# Seminar: Reading a Nanobody Interface One Substitution at a Time

The target was a DUF2007 domain-containing protein from Sphingomonadales.

Target sequence: MPLVELSRYYDRFAADVARSRLEAEGIGAVLFDTEVWAGMGMLMPVRLMVLDEDADAARTLLETSA

Starting nanobody, the first reference, numbered sequentially along the chain: QVQLQESGGGLVQAGGSLRLSCATSTHLSSIFIMAWFRQAPGKEREFVAVLVLKYGNTDYANSVKNRFTISRDNAKNTVYLQMNSLKPEDTAVYYCAASNRQYVSYYSSPYDNWGQGTQVTVSS

Predicted starting complex, target first:
């Protein structure tokens, strides 16, 4: 698959901030819900997904801004 | 504002195959996510398959993995659901849905645009 999981966030605002920061640096990013069987979607983490080829750059960017 | 129209539903025997189509009113490049959901009588609308159009990433409900395939034809502005090895429990109204949010959900509420649905009936 061209998208891989970079990290998980229980705070959906924090997840969207991370996604937006990656996009601002030209790294495509998408949020996914967790497993389909998870009945408590708002209480389950979201997955921050990026292209496999961008994963190292994305991880570095988010870690230096923490 | 994206209009979605499903087609290809019908009656099929268990073990058979069927291909659903979802024609869109816009070029697929203007859509971020296309998904299929289904709803059987008395049940909640449930996730079937998703395609992230920009990246080609797909995912499936466990109940349909290895039997169903989501795909696209950009020239026809159409997304497909190929359904193989059909079972009576696959009987439902199938809906296509679209979103321009960069958020793939396995729940129906985040999707902005829906087709009218197409009936699939699998006889035993």
């Amino acid at each position: 698959m061209p998208l891989v999981e970079l990290s998980r966030y229980y705070d959906r605002f924090a997840a969207d901030v991370a996604r937006s920061r990656l996009e601002a640096e030209g790294i495509g990013a998408v949020l996914f819900d967790t497993e389909v069987w998870a009945g408590m979607g708002m209480l389950m983490p979201v997955r921050l997904m990026v292209l496999d080829e961008d994963a190292d750059a994305a991880r570095t960017l988010l870690e230096t801004s923490a | 504002q994206v209009q979605l129209q499903e087609s290809g539903g019908g009656l099929v025997q268990a073990g058979g195959s069927l291909r659903l189509s979802c024609a869109t009113s816009t070029h697929l490049s203007s859509i971020f996510i296309m998904a299929w959901f289904r709803q059987a009588p008395g049940k909640e609308r449930e996730f079937v398959a998703v395609l992230v159009l920009k990246y080609g990433n797909t995912d499936y409900a466990n109940s349909v993995k290895n039997r169903f395939t989501i795909s696209r034809d950009n020239a026809k502005n159409t997304v497909y659901l190929q359904m193989n090895s059909l079972k009576p429990e696959d009987t439902a109204v199938y809906y296509c849905a679209a979103s321009n949010r960069q958020y793939v959900s396995y729940y129906s509420s985040p999707y902005d645009n829906w087709g009218q649905g197409t009936q699939v009936t699998v006889s035993s």

Every structure and every binding outcome described here came out of a computer model; none was measured in a laboratory.

## Trial 1: Y106I

The first mutant carried Y106I, in the binder's CDR3. The substitution was expected to hurt binding, so the reference stayed as it was. Y106 had lain against D33, T34, E35 and V36 of the target and hydrogen-bonded to target R47. For I106 the model gave no trustworthy placement, so the cause stayed open. Isoleucine's inability to offer R47 a polar partner may have contributed.

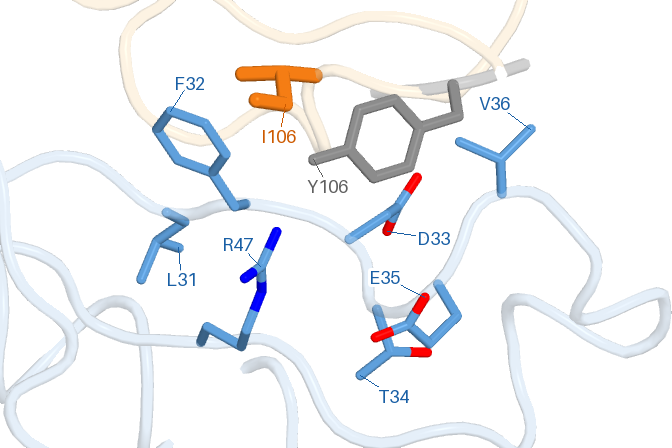
Y106I laid onto the earlier design's pose, with the old side chain in gray, the new one in orange and target residues L31, F32, D33, T34, E35, V36 and R47 in blue. Each close-up shows one of several predicted models, with close polar atoms joined by dashes; the text counts only contacts that most of the models share.

## Trial 2: P110Y

Next came P110Y, near the end of CDR3. This mutant was predicted to be beneficial and became the new reference. The contacts did not explain why: neither P110 nor Y110 held a steady contact with the target in the models.

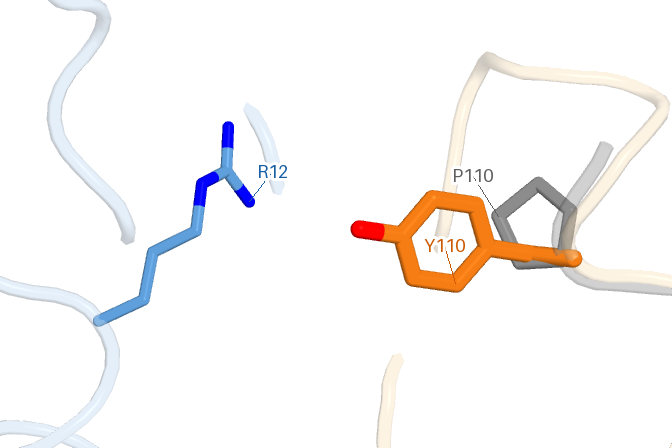
P110Y in close-up, with target residue R12.

## Trial 3: Y55N

The third mutant placed Y55N in CDR2. Computed binding went down sharply, and the reference was kept. Y55 had rested its ring on L3, V30 and L51 of the target, a greasy patch. N55 had no reliably modelled position. Asparagine is smaller and more polar, so it was probably a poor replacement for an aromatic ring there.

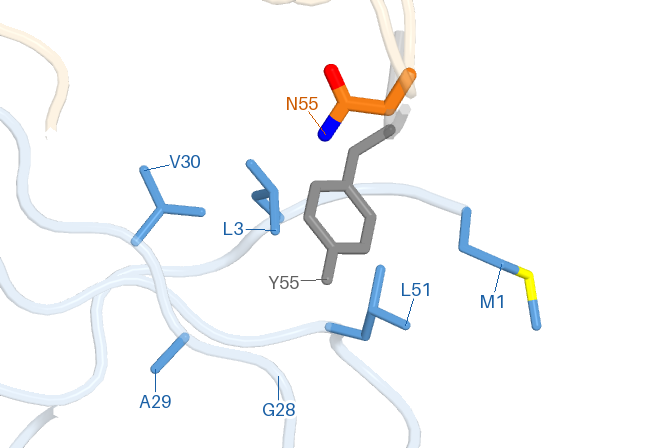
Y55N in close-up, with target residues M1, L3, G28, A29, V30 and L51.

## Trial 4: Y107R

Y107R changed a CDR3 residue. It was predicted to be roughly neutral, and the reference did not change. Y107 had packed against target D33 and V36. R107 instead formed a salt bridge with D33 but brought its positive charge close to target R12, while the binder's Y110 gained a hydrogen bond to R12. The attraction to D33 and the repulsion from R12 may have largely cancelled.

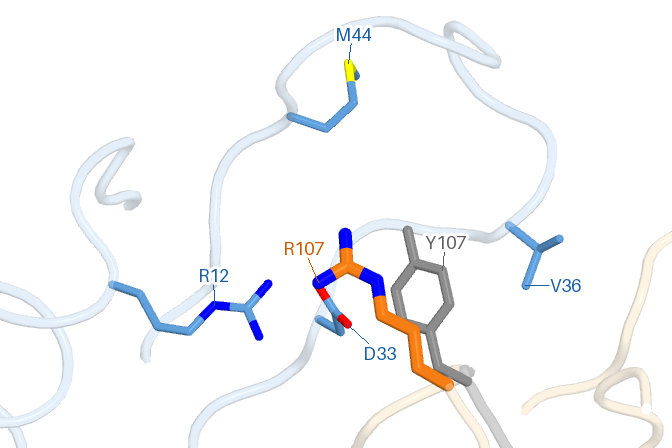
Y107R in close-up, with target residues R12, D33, V36 and M44.

## Trial 5: Y55G

Another mutant at CDR2 position 55 carried Y55G. The modelled interface deteriorated badly, and the reference remained in place. Glycine has no side chain with which to cover target L3, V30 and L51, where Y55 had been lying, and the model could not place G55 with confidence. Losing that hydrophobic cover was the likely problem.

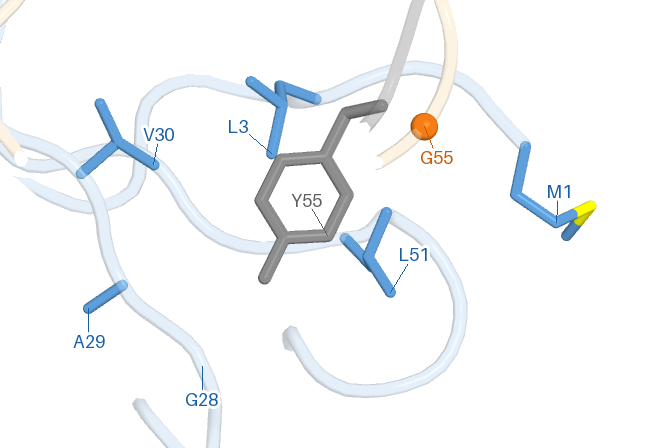
Y55G in close-up, with target residues M1, L3, G28, A29, V30 and L51.

## Trial 6: Y110L

Y110L altered the CDR3 tyrosine introduced in the second trial. Computed binding was essentially unchanged, and the reference stood. Y110 had made no steady contact, and L110 only grazed target D33. With so little touching the target on either side of the comparison, a small effect was unsurprising.

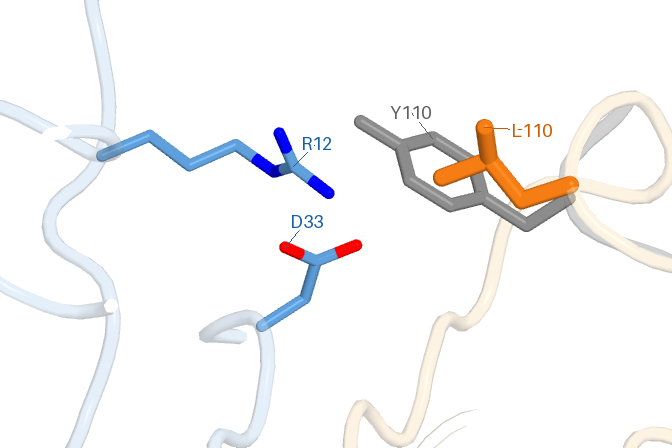
Y110L in close-up, with target residues R12 and D33.

## Trial 7: V52M

In CDR2, the next mutant carried V52M. This substitution was predicted to be strongly deleterious, leaving the reference untouched. V52 had sat against F32 of the target. M52 is hydrophobic too, but its position could not be modelled reliably. Its longer, more flexible side chain may have suited the site less well than compact valine.

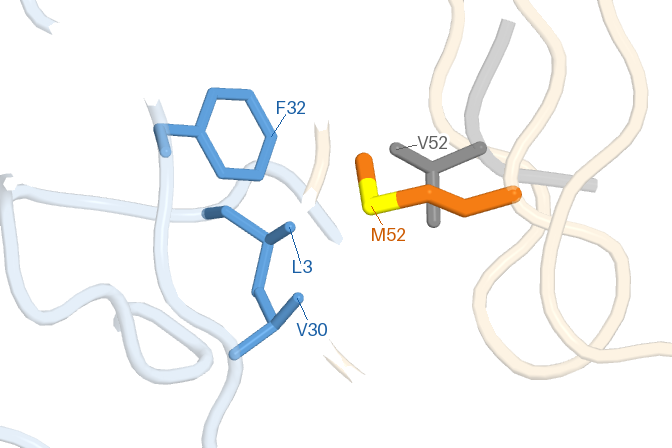
V52M in close-up, with target residues L3, V30 and F32.

## Trial 8: Q102R

Q102R came next, in CDR3. The modelled interface improved by a large margin, and this mutant became the reference. Q102 had hydrogen-bonded to target R19; R102 packed against R19 instead, and the backbone pairing with target L31 survived. Elsewhere, the binder's N57 gained contact with target F32, while its Y55 lost contact with V30. These changes did not readily explain so large a gain, especially as two arginines normally repel each other.

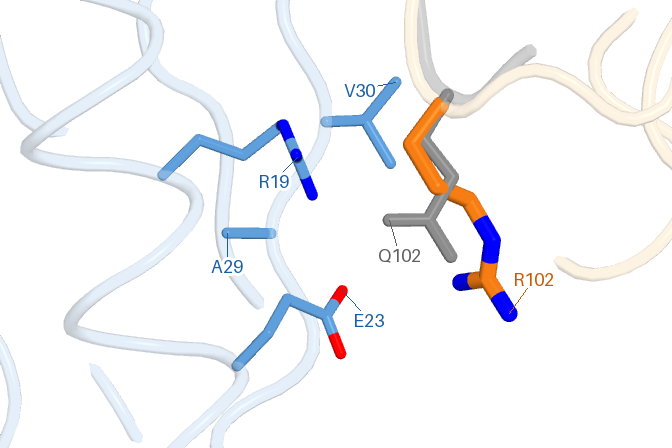
Q102R in close-up, with target residues R19, E23, A29 and V30.

## Trial 9: R102L

The following mutant carried R102L, at the same CDR3 position. It was expected to hurt binding severely, and the reference was retained. L102 kept both the packing against target R19 and the backbone pairing with L31, so those contacts could not account for the loss. The binder's Y106 gained contact with V36, but its D59 lost a salt bridge with target R47. That lost charge pairing may have contributed.

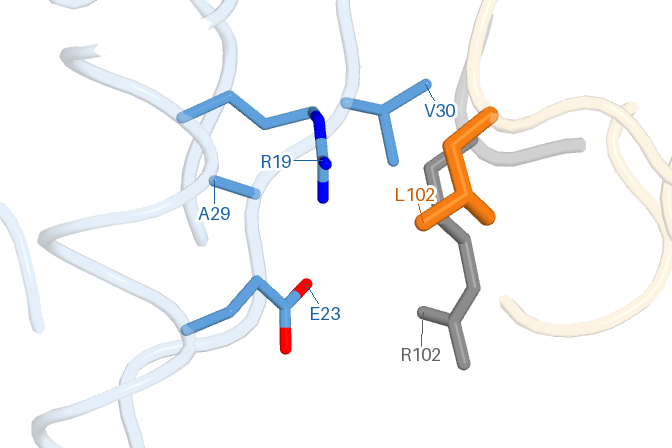
R102L in close-up, with target residues R19, E23, A29 and V30.

## Trial 10: Y103S

Y103S was introduced in CDR3. Computed binding went down, and the reference was unchanged. Y103 had hydrogen-bonded to R12 and D33 of the target while packing against L31, D33 and V46. S103 kept only the bond to R12, and the binder's S105 also lost its bond to D33. Serine is polar but small, so the missing aromatic surface probably mattered.

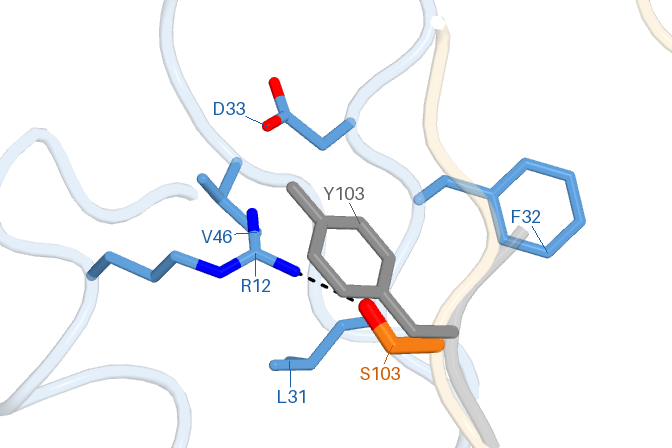
Y103S in close-up, with target residues R12, L31, F32, D33 and V46.

## Trial 11: Y103L

Y103L then tested leucine at that CDR3 position. The mutant was predicted to be strongly deleterious, and the reference held. L103 packed against L31 and F32 of the target but lost the hydrogen bonds to R12 and D33. Nearby, the binder's R102 came close to the like-charged R19, and D59 lost its salt bridge with R47. Leucine's lack of a polar group was a plausible part of the problem.

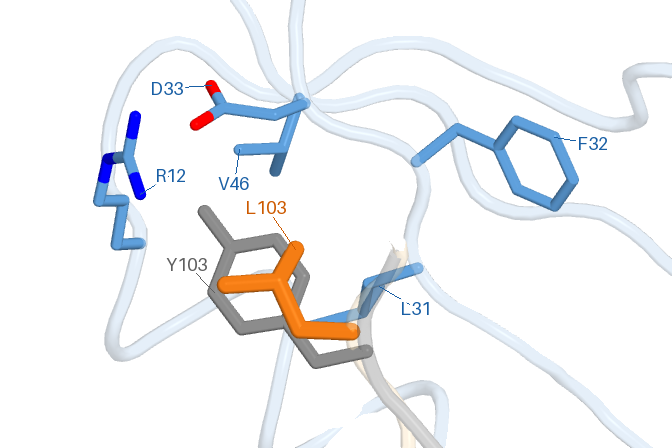
Y103L in close-up, with target residues R12, L31, F32, D33 and V46.

## Trial 12: N57T

The next mutant carried N57T, in CDR2. The substitution was expected to hurt, and the reference stayed. N57 had touched P2, L3 and F32 of the target, and its side chain had hydrogen-bonded to the backbone of L3. T57 kept only the packing on L3. New contacts by the binder's Y55 with V30 and Y107 with the backbone of G41 did not compensate in the prediction. Threonine's smaller side chain may have reached less of the site.

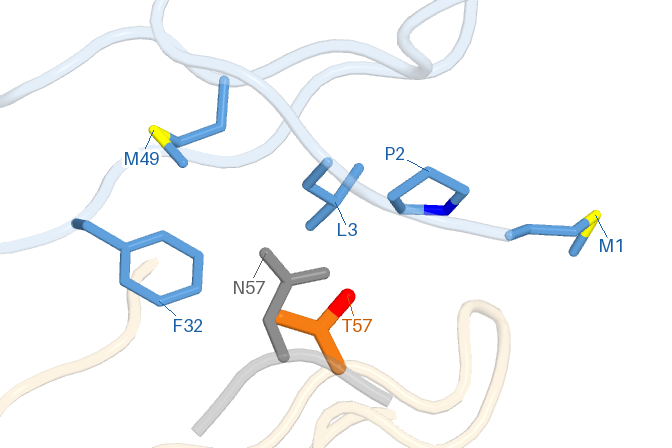
N57T in close-up, with target residues M1, P2, L3, F32 and M49.

## Trial 13: Y106I

Y106I was made in CDR3, now in a reference carrying P110Y and Q102R. It was predicted to be beneficial, and the mutant became the new reference. Y106 had touched D33, T34 and E35 of the target, with hydrogen bonds to D33 and to the backbone of E35. I106 kept a backbone pairing with D33 and packed against T34 and V36, while the binder's D59 gained packing and a hydrogen bond to T34. Isoleucine's greasy side chain plausibly suited V36. The same substitution had looked harmful in the starting design, so its effect seemed to depend on context; no trial showed which earlier change mattered.

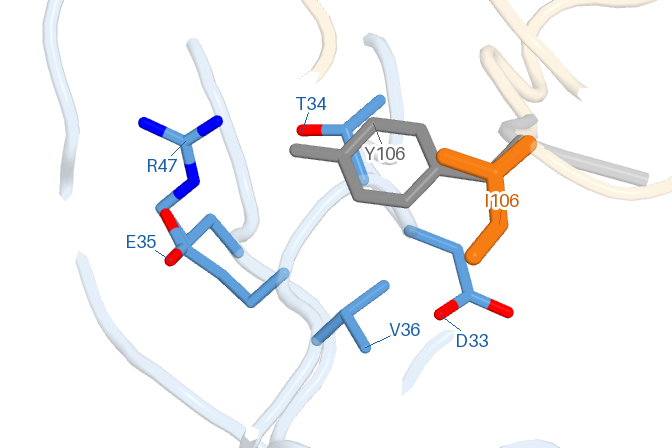
Y106I in close-up, with target residues D33, T34, E35, V36 and R47.

## Trial 14: N57W

At CDR2 position 57, this mutant carried N57W. The modelled interface deteriorated greatly, and the reference was kept. W57 still packed against L3 and F32 of the target, but contact with P2 and the hydrogen bond to L3's backbone were gone. The binder's D59 also lost its packing on T34. Tryptophan's bulk may have disturbed this neighborhood.

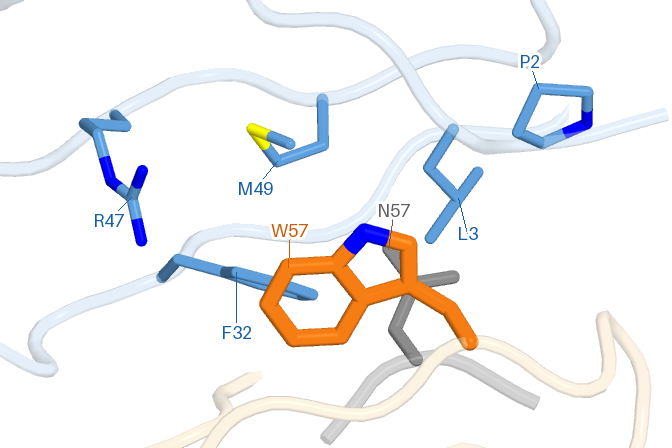
N57W in close-up, with target residues P2, L3, F32, R47 and M49.

## Trial 15: V104H

V104H changed the middle of CDR3. Computed binding fell steeply, and the reference was not replaced. V104 had paired through its backbone with target L31 and D33 while its side chain lay on F32. H104 had no dependable modelled pose. Histidine is more polar than valine, which probably made it a weaker match for F32.

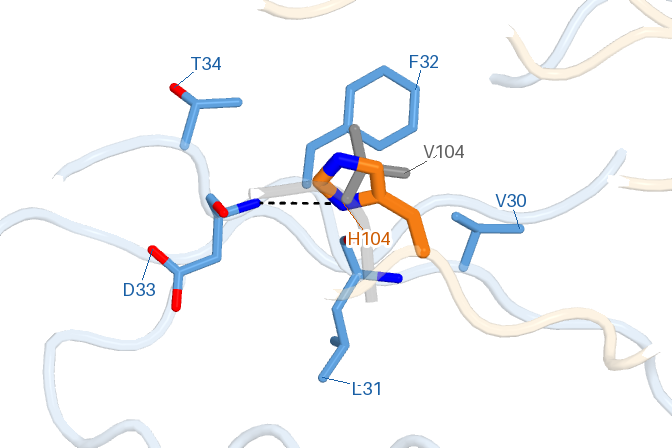
V104H in close-up, with target residues V30, L31, F32, D33 and T34.

## Trial 16: Y103S

The last mutant carried Y103S, in CDR3, now alongside I106. It was expected to be strongly deleterious, and the reference stayed in place. Y103 had packed against L31 and D33 of the target and hydrogen-bonded to D33. S103 only brushed V30 and L31. As before, serine was probably too small to replace the tyrosine ring.

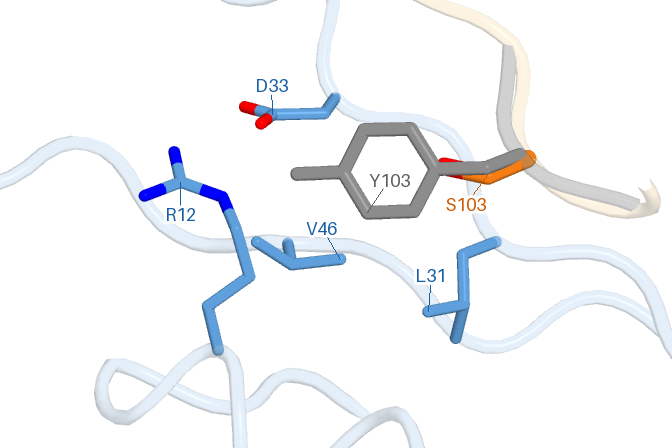
Y103S in close-up, with target residues R12, L31, D33 and V46.

## The final design

The best design was the mutant from trial 13, combining P110Y, Q102R and Y106I. Its predicted binding was far better than that of the starting nanobody.

Final nanobody sequence: QVQLQESGGGLVQAGGSLRLSCATSTHLSSIFIMAWFRQAPGKEREFVAVLVLKYGNTDYANSVKNRFTISRDNAKNTVYLQMNSLKPEDTAVYYCAASNRRYVSIYSSYYDNWGQGTQVTVSS

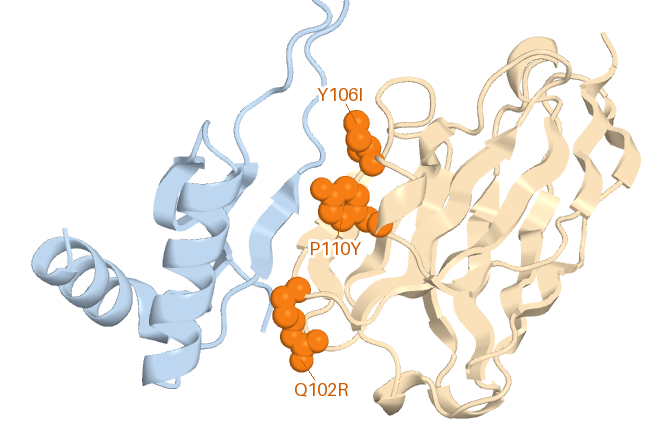
The whole final complex, with the target in pale blue, the binder in pale orange and the side chains that differ from the start as orange spheres.

## What this target wants from a binder

The predictions favored a binder that covered the target's hydrophobic surface while meeting its charged and backbone groups. In CDR2, position 55 called for a broad aromatic side chain over L3 and L51; asparagine and glycine both failed badly in the model. Position 52 favored compact valine against target F32, with methionine a poor substitute. Position 57 favored asparagine, which combined modest size with a hydrogen bond to L3's backbone; threonine and the much larger tryptophan were both predicted to be worse.

In CDR3, position 103 favored tyrosine, which offered both a ring and a polar group to L31 and D33. Serine and leucine each supplied only part of that. Position 104 favored valine against F32, and histidine was best avoided. Arginine was the best of the three residues modelled at 102, though the contacts left its advantage unexplained. Isoleucine at 106 was favored only in the later background, so that lesson should not be carried to other designs without checking.

Position 110 looked tolerant of tyrosine or leucine, with proline predicted to be less favorable, while arginine at 107 brought no clear gain. D59 was never changed, but its modelled contacts with T34 and R47 suggested that an acidic residue there was worth keeping.